Side-chain replacements in a minibinder against UPF0147 protein ENO35_04000

The target is the archaeal UPF0147 protein ENO35_04000, taken as this sequence: MSKAEEELRAVIEVFDDLIGDQSIPRNLRKVITETKEKLMSKKDSLDLRIASAIFALEDLVNDPSLPIHARSSIFTIIGKLESISSSLS

The starting minibinder has 91 residues: GRSREMKEILKEVLELLKRAQEGKIDLESANDEILERFKRLKRVAKTEEQRKDALYMYSHMRRVLRAIEREGGGSERAKRLLSEFEEKVYA

A model of the two together, with the target as the first chain:
């Protein structure tokens, strides 16, 4: 298993934790779910899927209804995705 | 190809990145303004090719900002990445 696949799996675990977190408003959990699904879909190259995911998460992290702990987890996801993206080049 | 509005938005992003590189705007402010430009760019992009172009430019922009943040605007990496971004804006 490649390092990139290993790191992506760790990212998906954080996504799953957030999706199951009832303290996050339903509309925001839906965004998180859709972002995960697009990231896992193999319809586009990995770098494009990562760029799309980071863009969506940057918008999400600025939503005032997002709990502080969820915001922290989203920043963790963004950092991990940036690391994966850097290794692809 | 890019629409006229997409080209104008990307030029605005380029100027924000240049200001950030030169230290004329702090990185948090630059990131906020650039994010708003990419939200506009996403709304203006009508074709799948335009949407992919916007995402690739977003990815490149993030690499520029990270290089400025971690290594300073005067670093060789920050200068190279910004120059490459500029080339793609006008390509």
């Amino acid at each position: 298993m490649s390092k990139a696949e290993e790191e992506l799996r760790a990212v998906i675990e954080v996504f799953d934790d957030l999706i199951g977190d009832q303290s996050i408003p339903r509309n925001l959990r839906k965004v998180i779910t859709e972002t995960k699904e697009k990231l896992m879909s193999k319809k586009d190259s990995l770098d494009l899927r990562i760029a799309s995911a980071i863009f969506a998460l940057e918008d999400l992290v600025n939503d005032p209804s997002l709990p502080i702990h969820a915001r922290s987890s989203i920043f963790t996801i963004i950092g991990k995705l940036e690391s994966i993206s850097s290794s692809l080049s | 190809g890019r629409s006229r509005e997409m080209k104008e938005i990307l030029k605005e992003v380029l100027e924000l990145l240049k200001r950030a590189q030169e230290g004329k705007i702090d990185l948090e402010s630059a990131n906020d303004e650039i994010l708003e430009r990419f939200k506009r760019l996403k709304r203006v992009a009508k074709t799948e090719e335009q949407r992919k172009d916007a995402l690739y430019m977003y990815s490149h922009m993030r690499r520029v900002l990270r290089a400025i943040e971690r290594e300073g605007g005067g670093s060789e990496r920050a200068k190279r990445l910004l120059s490459e971004f500029e080339e793609k804006v006008y390509a």

Every structure here, and every gain, loss or lack of change, is a computational estimate rather than a measurement.

The first mutant changes the binder from L to R at position 35, K to R at position 52 and R to K at position 66. On helix 2, L35 lies against target F55 and E58. On helix 3, K52 pairs with target D44 and touches target L48, while R66 forms a salt bridge with target E82. The modelled interface deteriorates. R35 only grazes the target, and positions 52 and 66 keep their packing but lose their salt bridges despite staying positive. Any of these losses could be responsible, and the starting design remains the template.

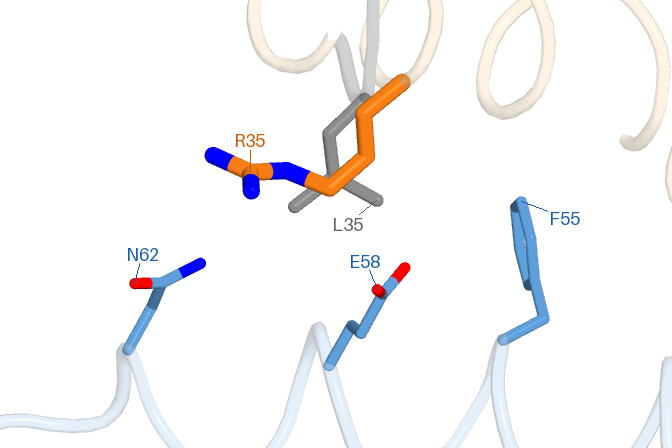
L to R at binder position 35 near target F55, E58 and N62, with the old side chain gray, the new one orange and target residues blue. Throughout, dashed lines are the polar contacts of just the one model drawn; the description keeps to bonds found in a majority of the models.

Next come N to H at position 31, Y to Q at position 58 and R to Y at position 62. Binder N31 brushes target E58, Y58 rests on target I54 and F55, and R62 crosses target I54 and pairs with target E58 and E82. This mutant comes out far behind in the prediction. It has no reliable placement on the target, so its contacts cannot be read. Losing an aromatic contact and a doubly paired charge together is a plausible cause.

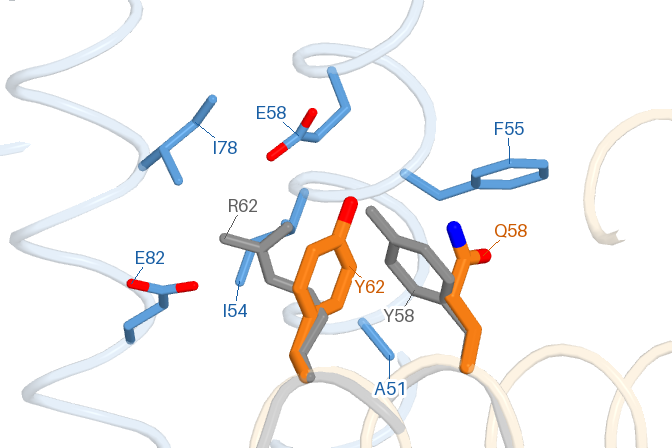
R to Y at position 62 and Y to Q at position 58, overlaid on the template's pose, with target A51, I54, F55, E58, I78 and E82.

K to N at position 52 shortens the side chain that reaches target D44 and L48. The replacement is predicted to diminish binding. Asparagine still touches L48 but has no charge to offer D44, which may be costly beside this acidic loop.

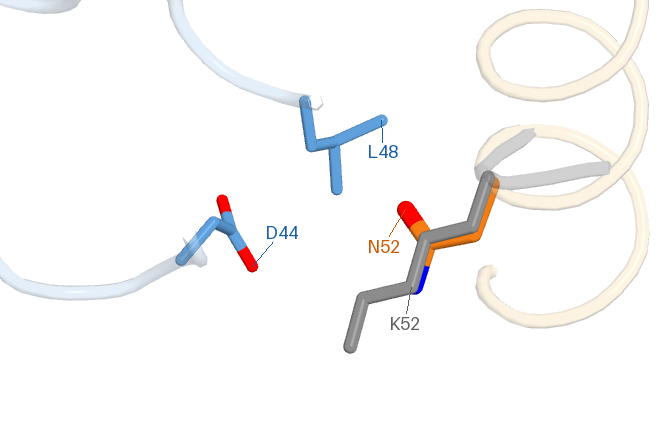
K to N at position 52, with target D44 and L48.

One helical turn along, Y to R at position 56 replaces a ring that leans on target L48. The modelled interaction gets stronger, and this mutant becomes the template. Arginine keeps the L48 contact, while binder K52 loses its bridge to target D44, so that pair appears dispensable. The contacts do not explain the gain, though extra positive charge near target D47 may help.

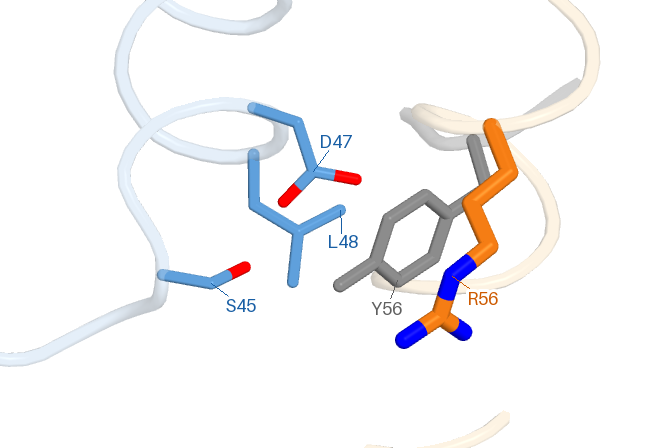
Y to R at position 56, with target S45, D47 and L48.

R to Y at position 66 exchanges the arginine that lies along target E82 and pairs with its carboxylate. The modelled interface deteriorates sharply. Tyrosine touches target E82 and S86 but cannot form the salt bridge, and binder R62 loses its packing against target E58. Added contact between binder Y58 and target A51 apparently does not compensate.

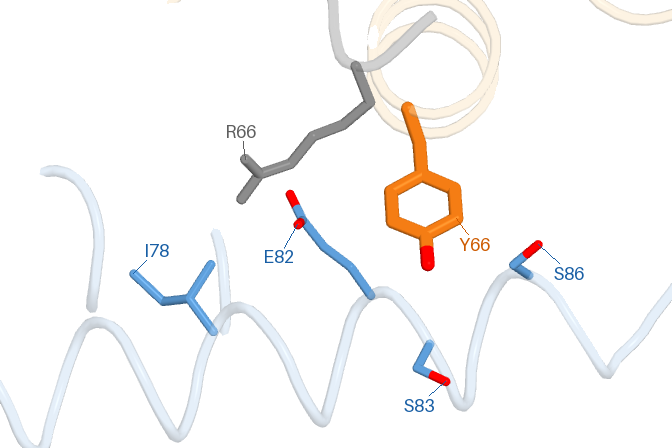
R to Y at position 66, with target I78, E82, S83 and S86.

S to G at position 59 removes a small helix 3 side chain that just reaches target A51 and S85. Predicted binding is essentially unchanged, and the template keeps serine. Glycine still skims A51, binder Y58 settles against that same alanine, and binder K52 regains target D44. The serine hydroxyl seems to contribute little.

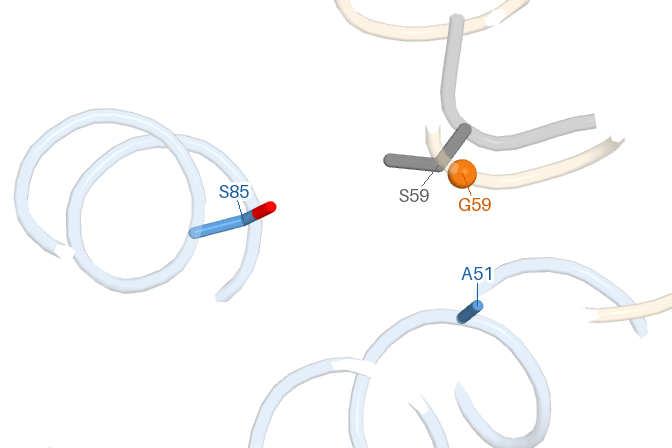
S to G at position 59, with target A51 and S85.

R to A at position 62 truncates the residue that covers target I54 and bridges target E58 and E82. The modelled interaction gets much weaker, and no dependable binding arrangement emerges. This single replacement suggests that R62 is an anchor, with an aliphatic stem suited to the isoleucine and a guanidinium group that serves both acids.

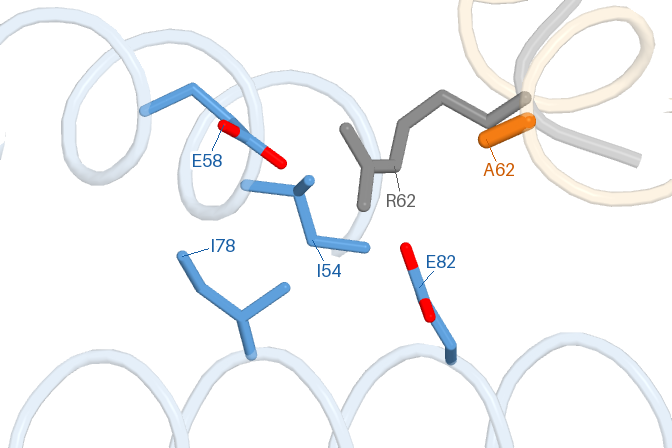
R to A at position 62, with target I54, E58, I78 and E82.

S to Y at position 59 puts a ring where serine lightly touches target A51 and S85. The mutant comes out behind in the prediction. Tyrosine makes only glancing contact with those residues and target S89, while binder R56 comes off target L48. The extra bulk probably disturbs nearby packing without supplying much of its own.

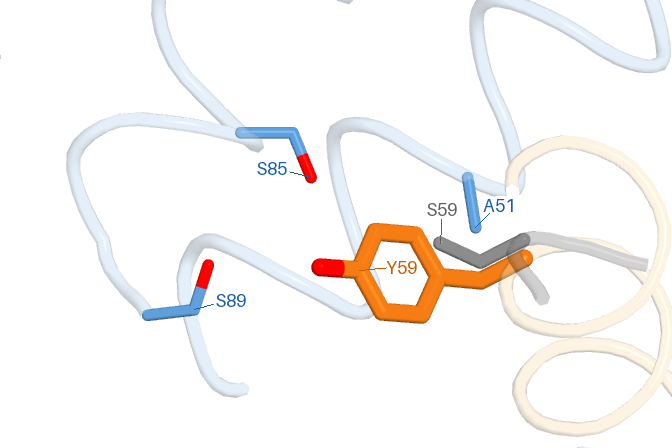
S to Y at position 59, with target A51, S85 and S89.

The next mutant combines L to F at position 35, G to D at position 74 and R to K at position 77. L35 contacts target F55 and E58, whereas G74 in a binder loop and R77 on helix 4 have no lasting target contact. The modelled interface improves, and all three replacements enter the template. F35 keeps the leucine's partners and adds target D59, and binder Y58 gains a hydrogen bond to target E58. Meanwhile binder F38 leaves target F55, and binder K39 gives up its bridge to target D59. Broader aromatic packing is an attractive explanation, since D74 and K77 stay off the target, but the three effects cannot be separated.

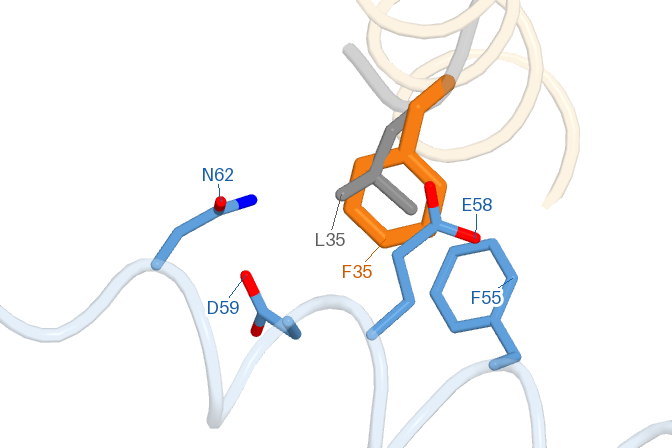
L to F at position 35, with target F55, E58, D59 and N62.

E to A at position 22 is then joined with S to G at position 59 and R to Y at position 66. E22, on helix 1, has no target partner, S59 grazes target A51 and S85, and R66 pairs with target E82. The mutant comes out about level in the prediction and is not kept. Y66 again trades the salt bridge for contact with target S86, while binder R63 gains a hydrogen bond to target S85. That bond may offset the loss.

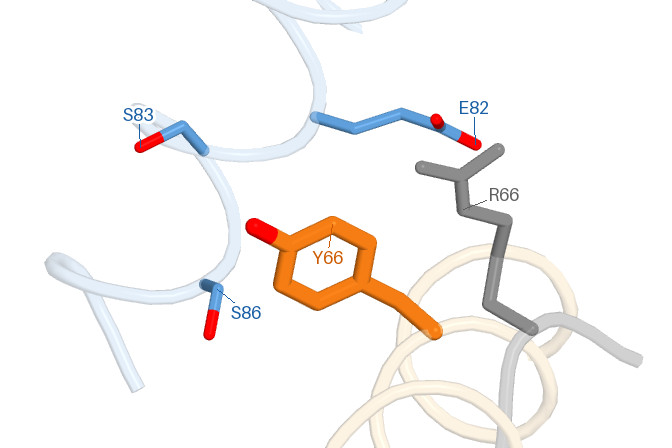
R to Y at position 66, with target E82, S83 and S86.

K to E at position 24 reverses a charge in a binder loop that does not engage the target. The modelled interaction holds steady, and the template stands. Glutamate finds no partner either, consistent with a position outside the interface.

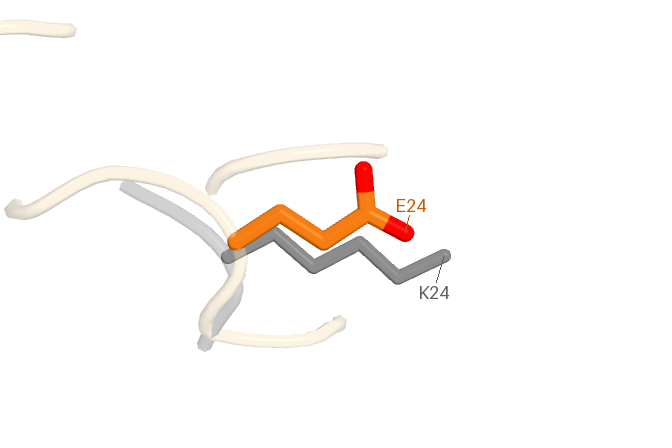
K to E at position 24, with no target residue near enough to draw.

R to Y at position 66 now returns alone on the F35 template, again replacing a partner of target E82. It is predicted to diminish binding. The ring meets target E82 and S86 without a salt bridge, and the hydrogen bond from binder R63 does not appear. The accompanying replacements at position 22, position 59 or both therefore probably cushioned the tyrosine earlier.

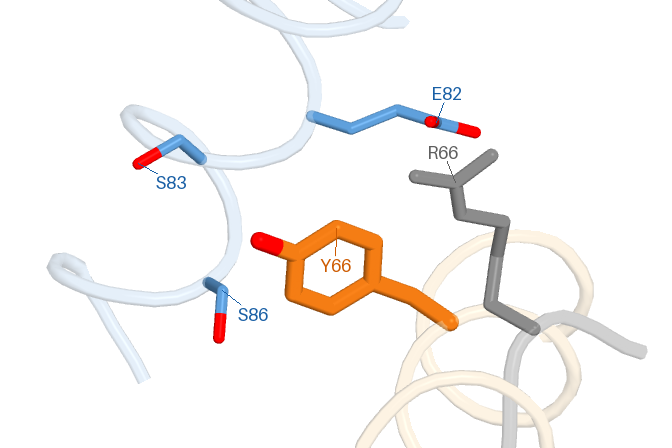
R to Y at position 66, beside target E82, S83 and S86.

Another combination has E to K at position 5, A to V at position 45 and R to Y at position 66. Of the old residues, only R66 holds the target, through target E82. The modelled interaction gets weaker. Binder K5 and V45 make no persistent contact, and Y66 rests on target S86 while losing E82. That loss is the likeliest cause, though the other replacements may contribute.

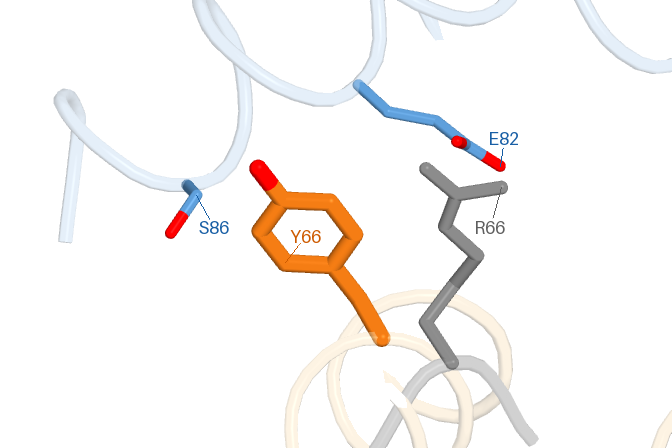
R to Y at position 66, with target E82 and S86.

R to F at position 51 replaces a helix 3 arginine that, in the current template, bridges to target D44. The modelled interface deteriorates. Phenylalanine finds no stable contact, and although binder K52 takes over D44, the lysine seems an incomplete substitute.

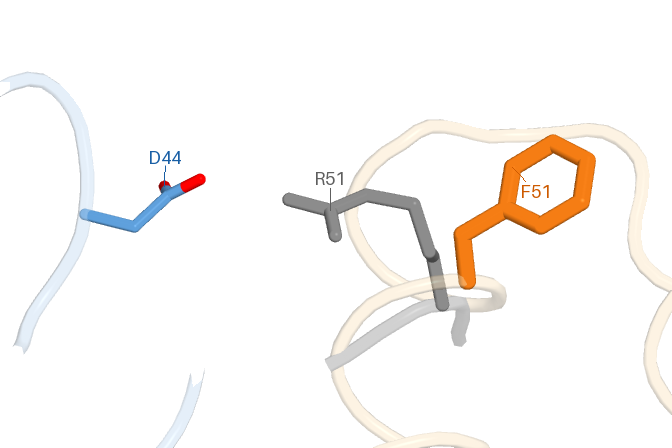
R to F at position 51, with target D44.

A to V at position 45, now alone, enlarges a binder loop residue that has no regular contact with the target. It is predicted to boost binding, and valine joins the template. V45 does not engage the target either, so the contacts offer no explanation. An effect on the loop leading into helix 3 is conceivable. The earlier combination evidently concealed a replacement that is favorable by itself.

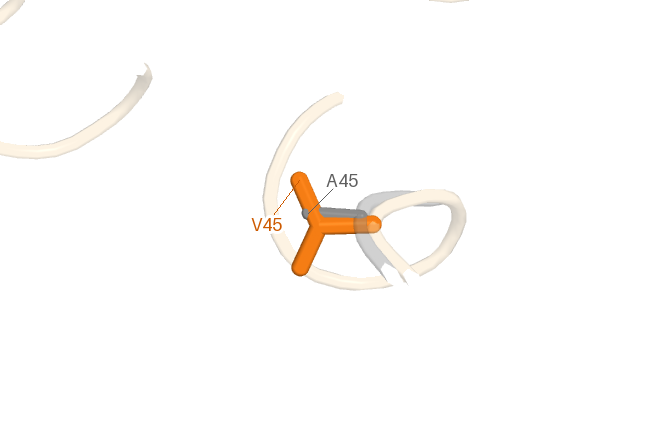
A to V at position 45, with no target residue near enough to draw.

K to E at position 24 is repeated on the V45 template, where the lysine still has no target partner. Predicted binding again stays about the same. The glutamate remains uninvolved and is not carried forward.

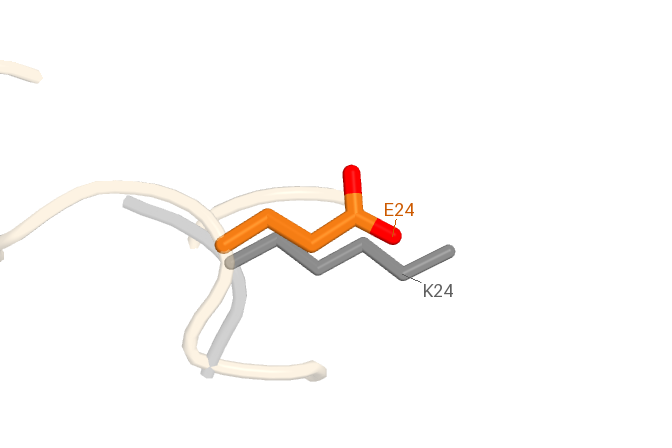
K to E at position 24, shown without target residues because none lies close.

G to S at position 1, R to K at position 51 and R to Y at position 66 are made together. Binder G1 is clear of the interface, while R51 and R66 pair with target D44 and E82, respectively. The mutant falls far behind in the prediction. Neither S1 nor K51 holds the target, Y66 lies on target E82 and S86 without a charge pair, and binder R56 loses a salt bridge that the template makes to target D47. Binder K52 picks up target D44, but losing bridges at both ends of helix 3 probably outweighs that.

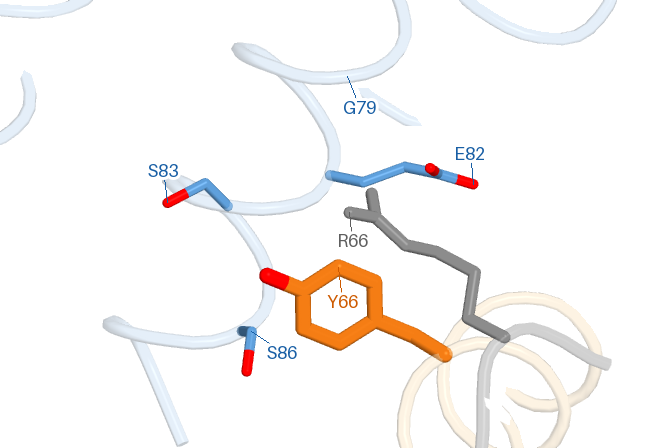
R to Y at position 66, with target G79, E82, S83 and S86.

The best design is the template carrying F35, V45, R56, D74 and K77. It comes out far ahead of the start in the prediction, with a confidently modelled interface, and has this sequence: GRSREMKEILKEVLELLKRAQEGKIDLESANDEIFERFKRLKRVVKTEEQRKDALRMYSHMRRVLRAIEREGGDSEKAKRLLSEFEEKVYA

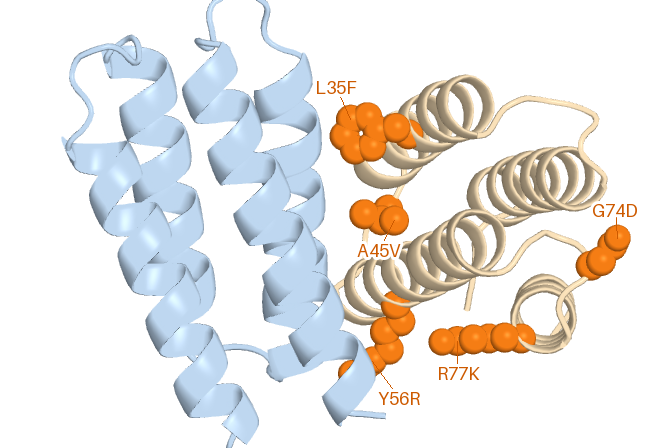
The whole final complex, with the target pale blue, the binder pale orange and side chains that differ from the start as orange spheres.

The predictions favor a binder that covers the target's hydrophobic L48, A51, I54 and F55 and meets the surrounding acids with arginines from helix 3. Binder R62 appears central, pairing with target E58 and E82. It is flanked by R66 against target E82, R56 against target D47 and L48, and R51 against target D44. Among these charges, binder L55 supplies nonpolar packing and Y58 combines ring contacts with a hydrogen bond to target E58, although neither is tested alone. From helix 2, F35, F38, K39 and K42 gather around target F55 in the final model. Away from the interface, valine is preferred to alanine at position 45, and position 24 accepts either charge.

The predictions disfavor removing R62, enlarging position 59 to tyrosine, putting asparagine at position 52, and trading the arginine at position 51 or 66 for an aromatic ring, which at best breaks even in combination. Even lysine deserves caution at those two positions, since it fails to keep the salt bridge in the combined mutants that contain it.